Biochemist: The target is a bacterial cupin, possibly a single domain of a larger protein, and the binder is a nanobody.

Target sequence: MKKITVKRLEDEELCKRGIFSWPIWEKEVSKFSWIYSEEEACYIVDGKATVTPLDGQHAISVSSGDYVVFPAGLECIWEIHEAIKKHFNFE

Starting nanobody: QVQLQESGGGLVQPGGSLRLSCAASGSITSNNIMGWYRQTPGNQRELVATITSGGYRRYADSLKGRFTISRENAENTVYLQMNSLKPEDTAIYYCKYSYLDPGGHQISYWGQGTQVTVSS

Co-folded model of the target and the binder:
């Protein structure tokens, strides 16, 4: 089972992980399907979205301040409710 | 749409050094991750090091600071300085360029690889 993890990291940990030197991706309000070919770690700077896995796992909400890891092979539906700005990296 | 050209491989004695280069050209994105992976016959490619466009570096734990990744953003080029080379570092070294497209798709390009051989 490919599980999404969501954490809130302290500022010290964000600095240690170099998150604010990770590249940025932005997306306006929208809804789309997605398949993760690689594991993706991200930090949500702004916005709100719901991510619904297609494998029957519960949907999760992500918002500003969340550190989220999407496992490789995950298929899901993203629904962006407020425009997303995130830092991302691949594992 | 991104082309990668590796260089700097070759034959070196144990304890020696090499510097690999990878120049990216084509439809270059401002938000990307570049890195080096290596592969020996019969094995999967393994991470060596990555560096983000913002300068964050990551290394495989097993390399213990022997390798240093750096990048020249104006030239879209990454470098891998390899010091204290050992026979087990013998492999084909591949450059990787990756990013998220506007639709959020994970896009990766690979170079053709450059051979590093460490032989006594």
């Amino acid at each position: 089972m490919k599980k999404i993890t969501v954490k809130r990291l302290e500022d010290e940990e964000l600095c240690k992980r170099g998150i604010f030197s990770w590249p940025i991706w932005e997306k306006e309000v929208s809804k789309f399907s997605w398949i993760y070919s690689e594991e993706e770690a991200c930090y949500i700077v702004d916005g709100k979205a719901t991510v619904t896995p297609l494998d029957g796992q519960h949907a999760i909400s992500v918002s500003s301040g969340d550190y989220v890891v999407f496992p490789a092979g995950l298929e899901c539906i993203w629904e962006i409710h407020e425009a997303i700005k995130k830092h991302f990296n691949f594992e | 749409q991104v082309q990668l050209q590796e260089s700097g491989g070759g034959l070196v004695q144990p304890g020696g050094s090499l510097r690999l280069s990878c120049a990216a050209s084509g439809s270059i994105t401002s938000n990307n991750i570049m890195g080096w992976y290596r592969q020996t016959p019969g094995n999967q490619r393994e991470l060596v090091a990555t560096i983000t466009s913002g300068g964050y570096r990551r290394y495989a734990d097993s390399l213990k600071g022997r390798f240093t990744i750096s990048r020249e953003n104006a030239e879209n080029t990454v470098y891998l300085q390899m010091n204290s080379l050992k026979p087990e570092d013998t492999a084909i070294y591949y450059c990787k360029y990756s990013y998220l497209d506007p639709g959020g798709h994970q896009i990766s390009y690979w170079g053709q690889g450059t051979q590093v051989t460490v032989s006594s």

Where is the site?

Structural biologist: It covers target strands bearing W25, Y36, E40, F88 and F90, and loops bearing S21, P23 and E38. Numbering is sequential along each chain, not by an antibody scheme. All structures and outcomes here are model predictions, untested by experiment.

Biochemist: The first step makes L100W and P102E in the nanobody's CDR3. What happens?

Structural biologist: L100 packs against target W25, E40, F88 and F90, while P102 grazes W25 and K27. Predicted affinity decreases sharply, and no reliable pose emerges. Tryptophan may be too large for that aromatic cluster, or the loop may need proline's rigidity.

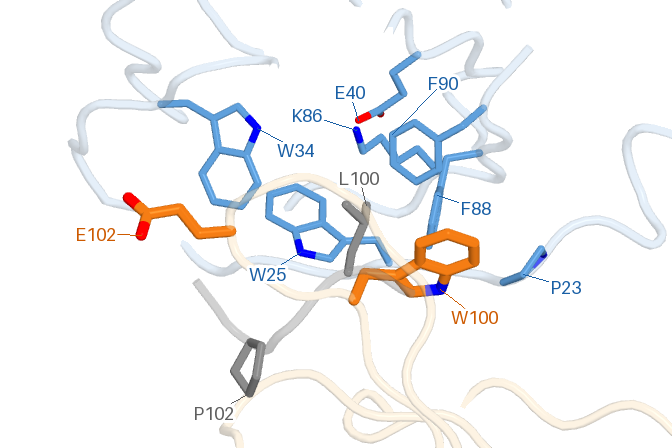
L100W and P102E near target W25, F88 and F90, with old side chains gray, new ones orange and target residues blue. In every panel, a dashed line is a polar contact in that particular model; the description keeps to bonds found in a majority of the models.

Biochemist: What about G54R and Y56A in CDR2?

Structural biologist: G54 brushes target S21; Y56 lies against R17, G18 and W22 and hydrogen-bonds to R17's backbone. The modelled interaction is essentially unchanged, so the starting design remains the current lead. R54 packs on S21 and W22 and bonds to the F20 and W22 backbone, A56 touches only S21, and binder T52 loses W22. Gains and losses may cancel.

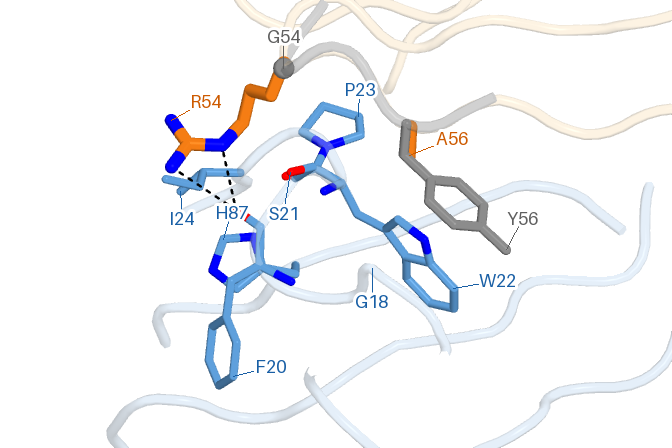
G54R and Y56A beside target F20, S21 and W22.

Biochemist: And S53T with Y99D?

Structural biologist: S53 in CDR2 hardly reaches target P23, and Y99 in CDR3 skims F88 and F90. The pair is computed to be strongly unfavorable, leaving the binding mode uncertain. Such light contacts explain little, though Y99 might support its own loop.

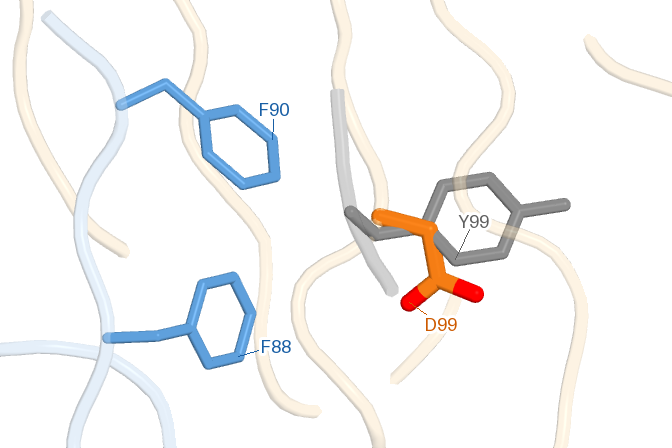
Y99D, overlaid on the earlier pose, near target F88 and F90.

Biochemist: Next come N31E in CDR1 and H105N in CDR3.

Structural biologist: N31 rests on target P23 and I24 and hydrogen-bonds to I24's backbone; H105 has no lasting contact. Predicted affinity increases, making this the current lead. E31 keeps the same contacts and N105 has no steady partner, so the contacts don't explain the gain.

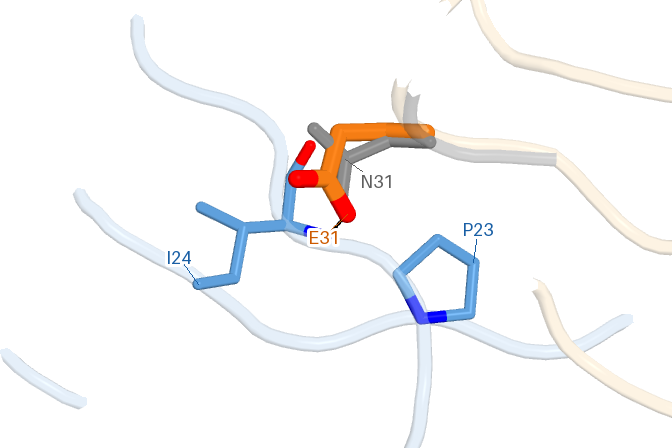
N31E beside target P23 and I24.

Biochemist: How do T52S and G103Y compare with that?

Structural biologist: T52 bonds to the backbone of target S21 and packs on W22 and P23; G103 in CDR3 grazes W25, K27 and F32. The modelled interaction gets weaker. Serine keeps the bond but loses the packing, binder Y56 loses R17, and Y103 adds nothing. Threonine's missing methyl is a plausible cause.

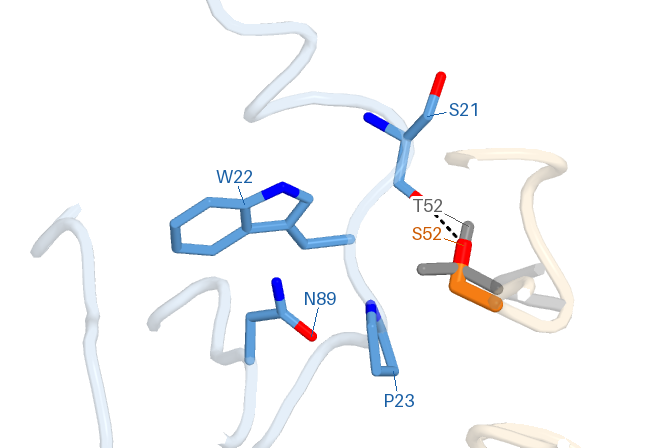
T52S beside target S21, W22 and P23.

Biochemist: What about E31M with T52Q?

Structural biologist: E31 holds target P23 and I24, next to T52's contacts with S21 through P23. Predicted affinity decreases steeply, and the complex cannot be placed reliably. Glutamine may be too long so close to the target backbone, though methionine could also contribute.

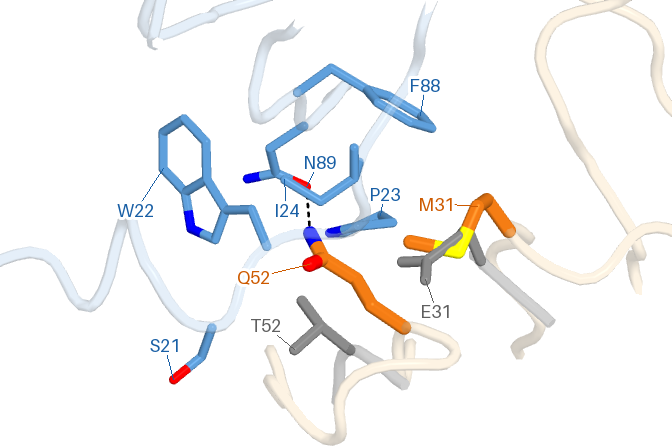
E31M and T52Q near target S21, W22, P23 and I24.

Biochemist: Now Y56A with its CDR2 neighbor R57I?

Structural biologist: In the current lead, Y56 covers target R17, G18, S21 and W22, while R57 has no stable partner. This step is computed to be favorable, and both substitutions carry forward. A56 touches just S21 and I57 stays clear, but binder I33 gains packing on F88 and G54 a backbone bond to S21. Removing the ring may let the nanobody settle closer.

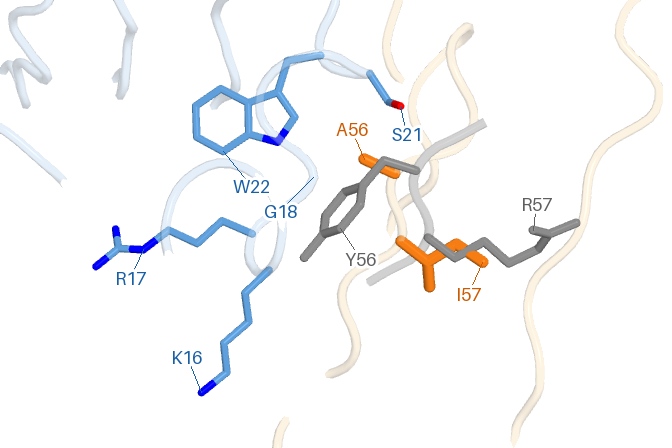
Y56A and R57I near target R17, G18, S21 and W22.

Biochemist: And S98N with Y99A, in CDR3?

Structural biologist: S98 sits against target F90, and Y99 only skirts F88 and F90. The modelled interaction gets much weaker, with no dependable pose. Asparagine could crowd F90, or the loop could miss its tyrosine.

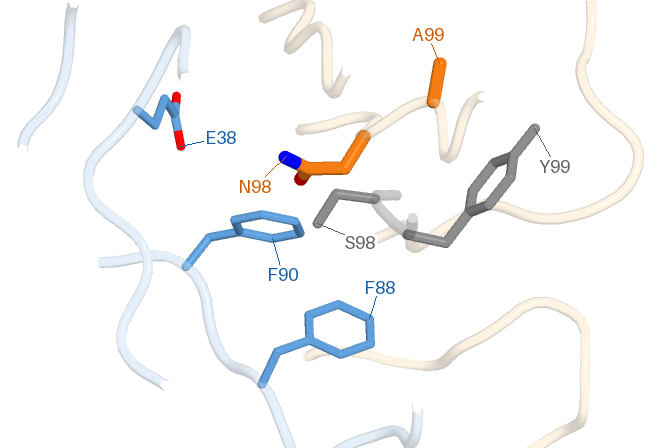
S98N and Y99A near target E38, F88 and F90.

Biochemist: What do E31N and P102A do?

Structural biologist: E31 still engages target P23 and I24, and P102's backbone now bonds to K27. Predicted affinity decreases greatly. Both replacements keep those contacts, so the contacts offer no explanation. Losing glutamate's charge or proline's stiffness might matter.

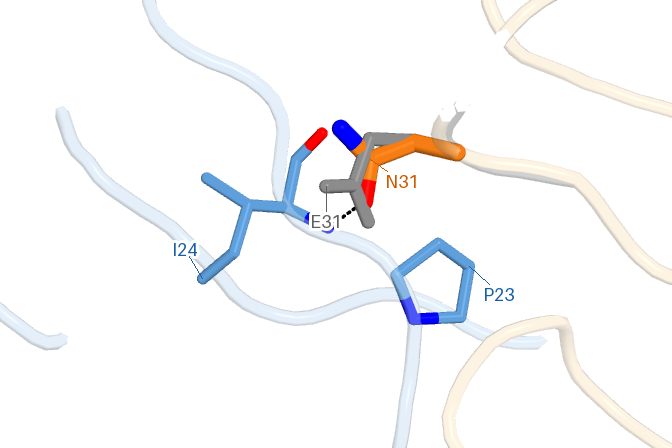
E31N beside target P23 and I24.

Biochemist: Then G54R with G104S in CDR3?

Structural biologist: Both glycines make backbone hydrogen bonds, G54 to target S21 and G104 to W34. The modelled interaction gets stronger, and this becomes the current lead. Both bonds go, but R54 packs on S21 and I24, while S104 grazes W34. Arginine's long stem may supply useful packing, although serine could also help by restraining CDR3.

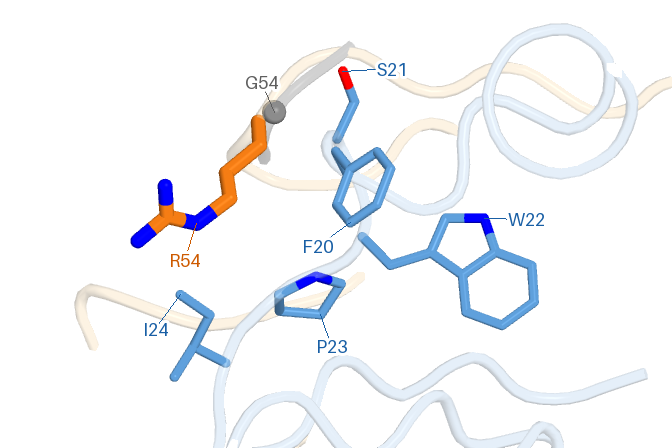
G54R beside target S21, P23 and I24.

Biochemist: What about R58M in CDR2 and K96R in CDR3?

Structural biologist: R58 by now only brushes target F90 and E91, whereas K96 forms a salt bridge with E38. The combination is computed to be very unfavorable, and its placement is uncertain. Arginine's broader head may not fit that bridge, and methionine removes a positive charge near acidic E91.

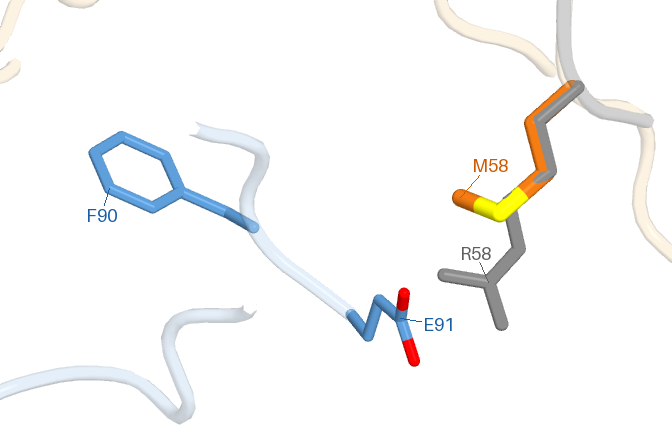
R58M, overlaid on the earlier pose, near target F90 and E91.

Biochemist: And R54L with N105G?

Structural biologist: R54 lies on target S21 and I24; N105 now packs on I35 and bonds to its backbone. There is a large decrease in predicted affinity. L54 reaches only S21, and G105 gives up I35, merely grazing W34. Binder R58 gains a bond to E91's backbone, apparently too little to compensate.

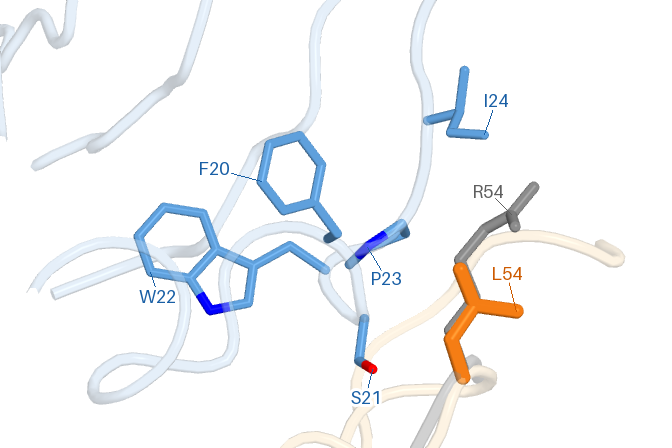
R54L beside target S21 and I24.

Biochemist: How does T52K with L100V fare?

Structural biologist: T52 contacts target S21 and P23, and L100 nestles among W25, E40, F88 and F90. The modelled interaction gets far weaker, and no convincing arrangement appears. Lysine may overfill a tight spot, while valine may fall short of the aromatic rings.

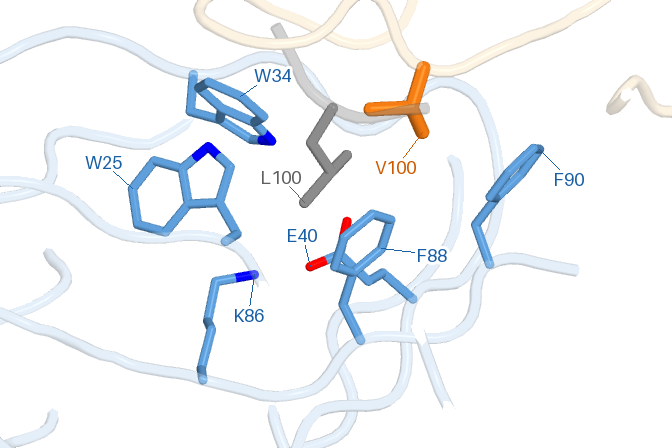
L100V among target W25, E40, F88 and F90.

Biochemist: What about Y99T and S108G in CDR3?

Structural biologist: Y99 lies at the fringe of target F88 and F90, and S108 hydrogen-bonds to E38. Predicted affinity decreases markedly, without a trustworthy pose. Glycine has no hydroxyl for E38. Y99 may matter too, but each replacement has come with another substitution.

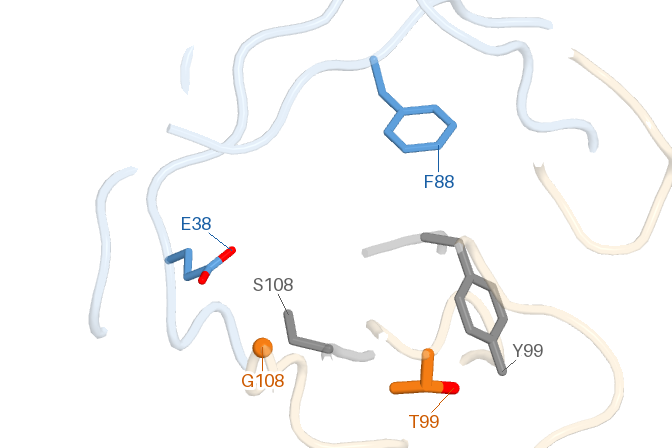
Y99T and S108G near target E38 and F88.

Biochemist: And R54G with A56Y, restoring the starting residues?

Structural biologist: R54 touches target S21 and I24, and A56 only S21. The reversal is computed to be unfavorable. G54 scarcely reaches S21, while Y56 covers R17, G18, S21 and W22 again. Binder R58 bonds to F90's backbone, but I33 loses F88, consistent with the tyrosine shifting the nanobody's seating.

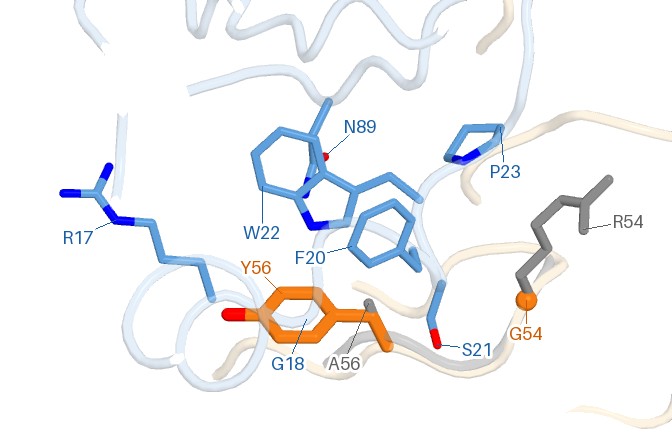
R54G and A56Y near target R17, G18, S21 and W22.

Biochemist: What happens with E31F and N105Y?

Structural biologist: Each old residue bonds to target backbone, E31 at I24 and N105 at I35. The modelled interaction gets dramatically weaker, and the pose is unresolved. Bulky rings probably suit these exposed backbone edges poorly, though either could be responsible.

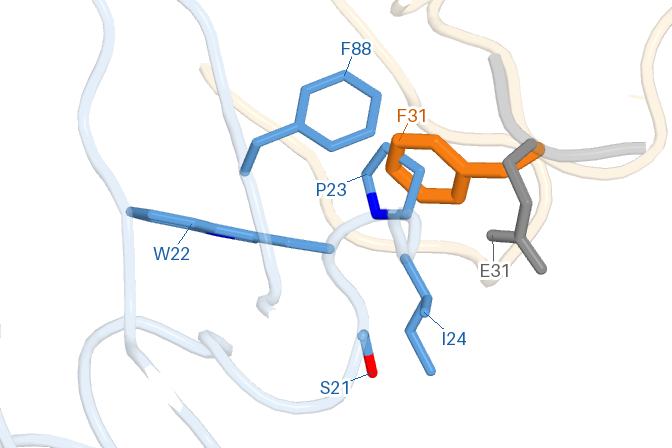
E31F, overlaid on the earlier pose, near target P23 and I24.

Biochemist: And I33F in CDR1 with R54N?

Structural biologist: I33 fits against target P23, F88, N89 and F90, and R54 against S21 and I24. This is computed to be highly unfavorable, with no well-defined complex. Phenylalanine may overcrowd that hollow, and asparagine lacks arginine's reach.

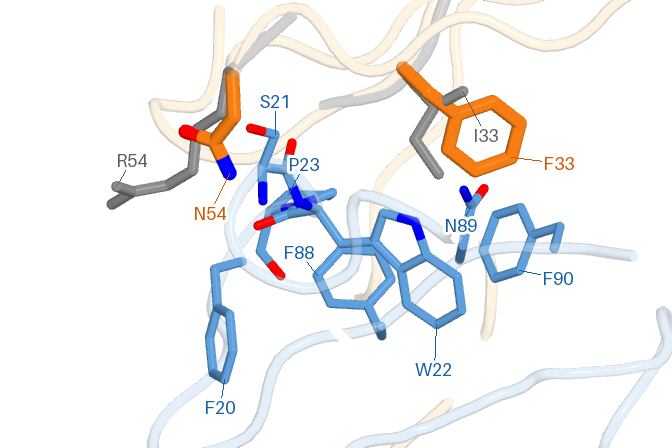
I33F and R54N, overlaid on the earlier pose, near target S21, P23, F88 and F90.

Biochemist: What about E31G with D101E in CDR3?

Structural biologist: E31 grips target P23 and I24, while D101 lightly touches W25 and W34. Predicted affinity decreases substantially. G31 loses I24 and hardly meets P23, and E101 gains nothing. Binder R54 adds a bond to F20's backbone, but L100 loses E40 and P102 its K27 bond, suggesting CDR3 is disturbed too.

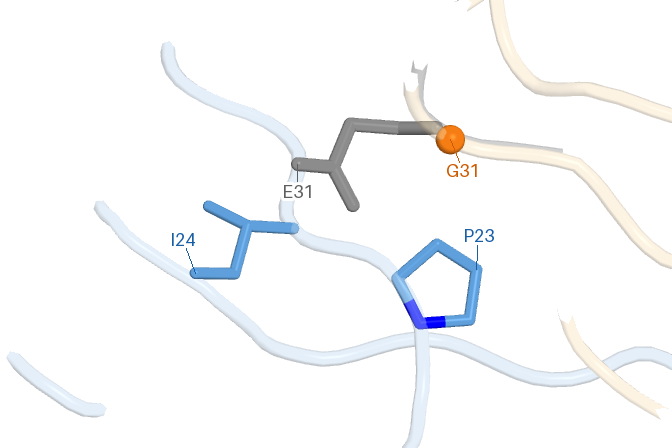
E31G beside target P23 and I24.

Biochemist: Which design is best overall?

Structural biologist: The current lead, carrying N31E, G54R, Y56A, R57I, G104S and H105N. Its modelled interaction is far stronger than the starting design's, and its interface is predicted with confidence.

Final nanobody: QVQLQESGGGLVQPGGSLRLSCAASGSITSENIMGWYRQTPGNQRELVATITSRGAIRYADSLKGRFTISRENAENTVYLQMNSLKPEDTAIYYCKYSYLDPGSNQISYWGQGTQVTVSS

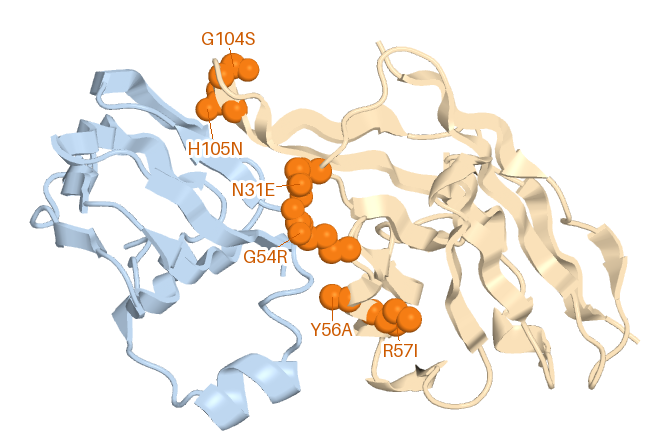
The final complex, with the target pale blue, the nanobody pale orange and side chains differing from the start as orange spheres.

Biochemist: So what does this target want from a binder?

Structural biologist: Substitutions came in pairs, so individual roles are inferred. The predictions favor medium aliphatic side chains, binder I33 and L100, against the target's F88 and F90, with small S98 alongside. Target E38 is met by a positive charge and hydrogen-bond donors: binder K96, S108 and Q106, which also bonds to S37 and E40.

Along target S21 to I24, they favor glutamate at binder position 31, compact threonine at 52, long arginine at 54 and small alanine at 56. Binder N105 suits the backbone of target I35.

They disfavor rings at binder positions 31, 33, 100 and 105, longer side chains at 52, and disturbing the partners of target E38. Binder Y99 and P102 are best kept despite their modest contacts, since every pair replacing either is computed to be strongly unfavorable.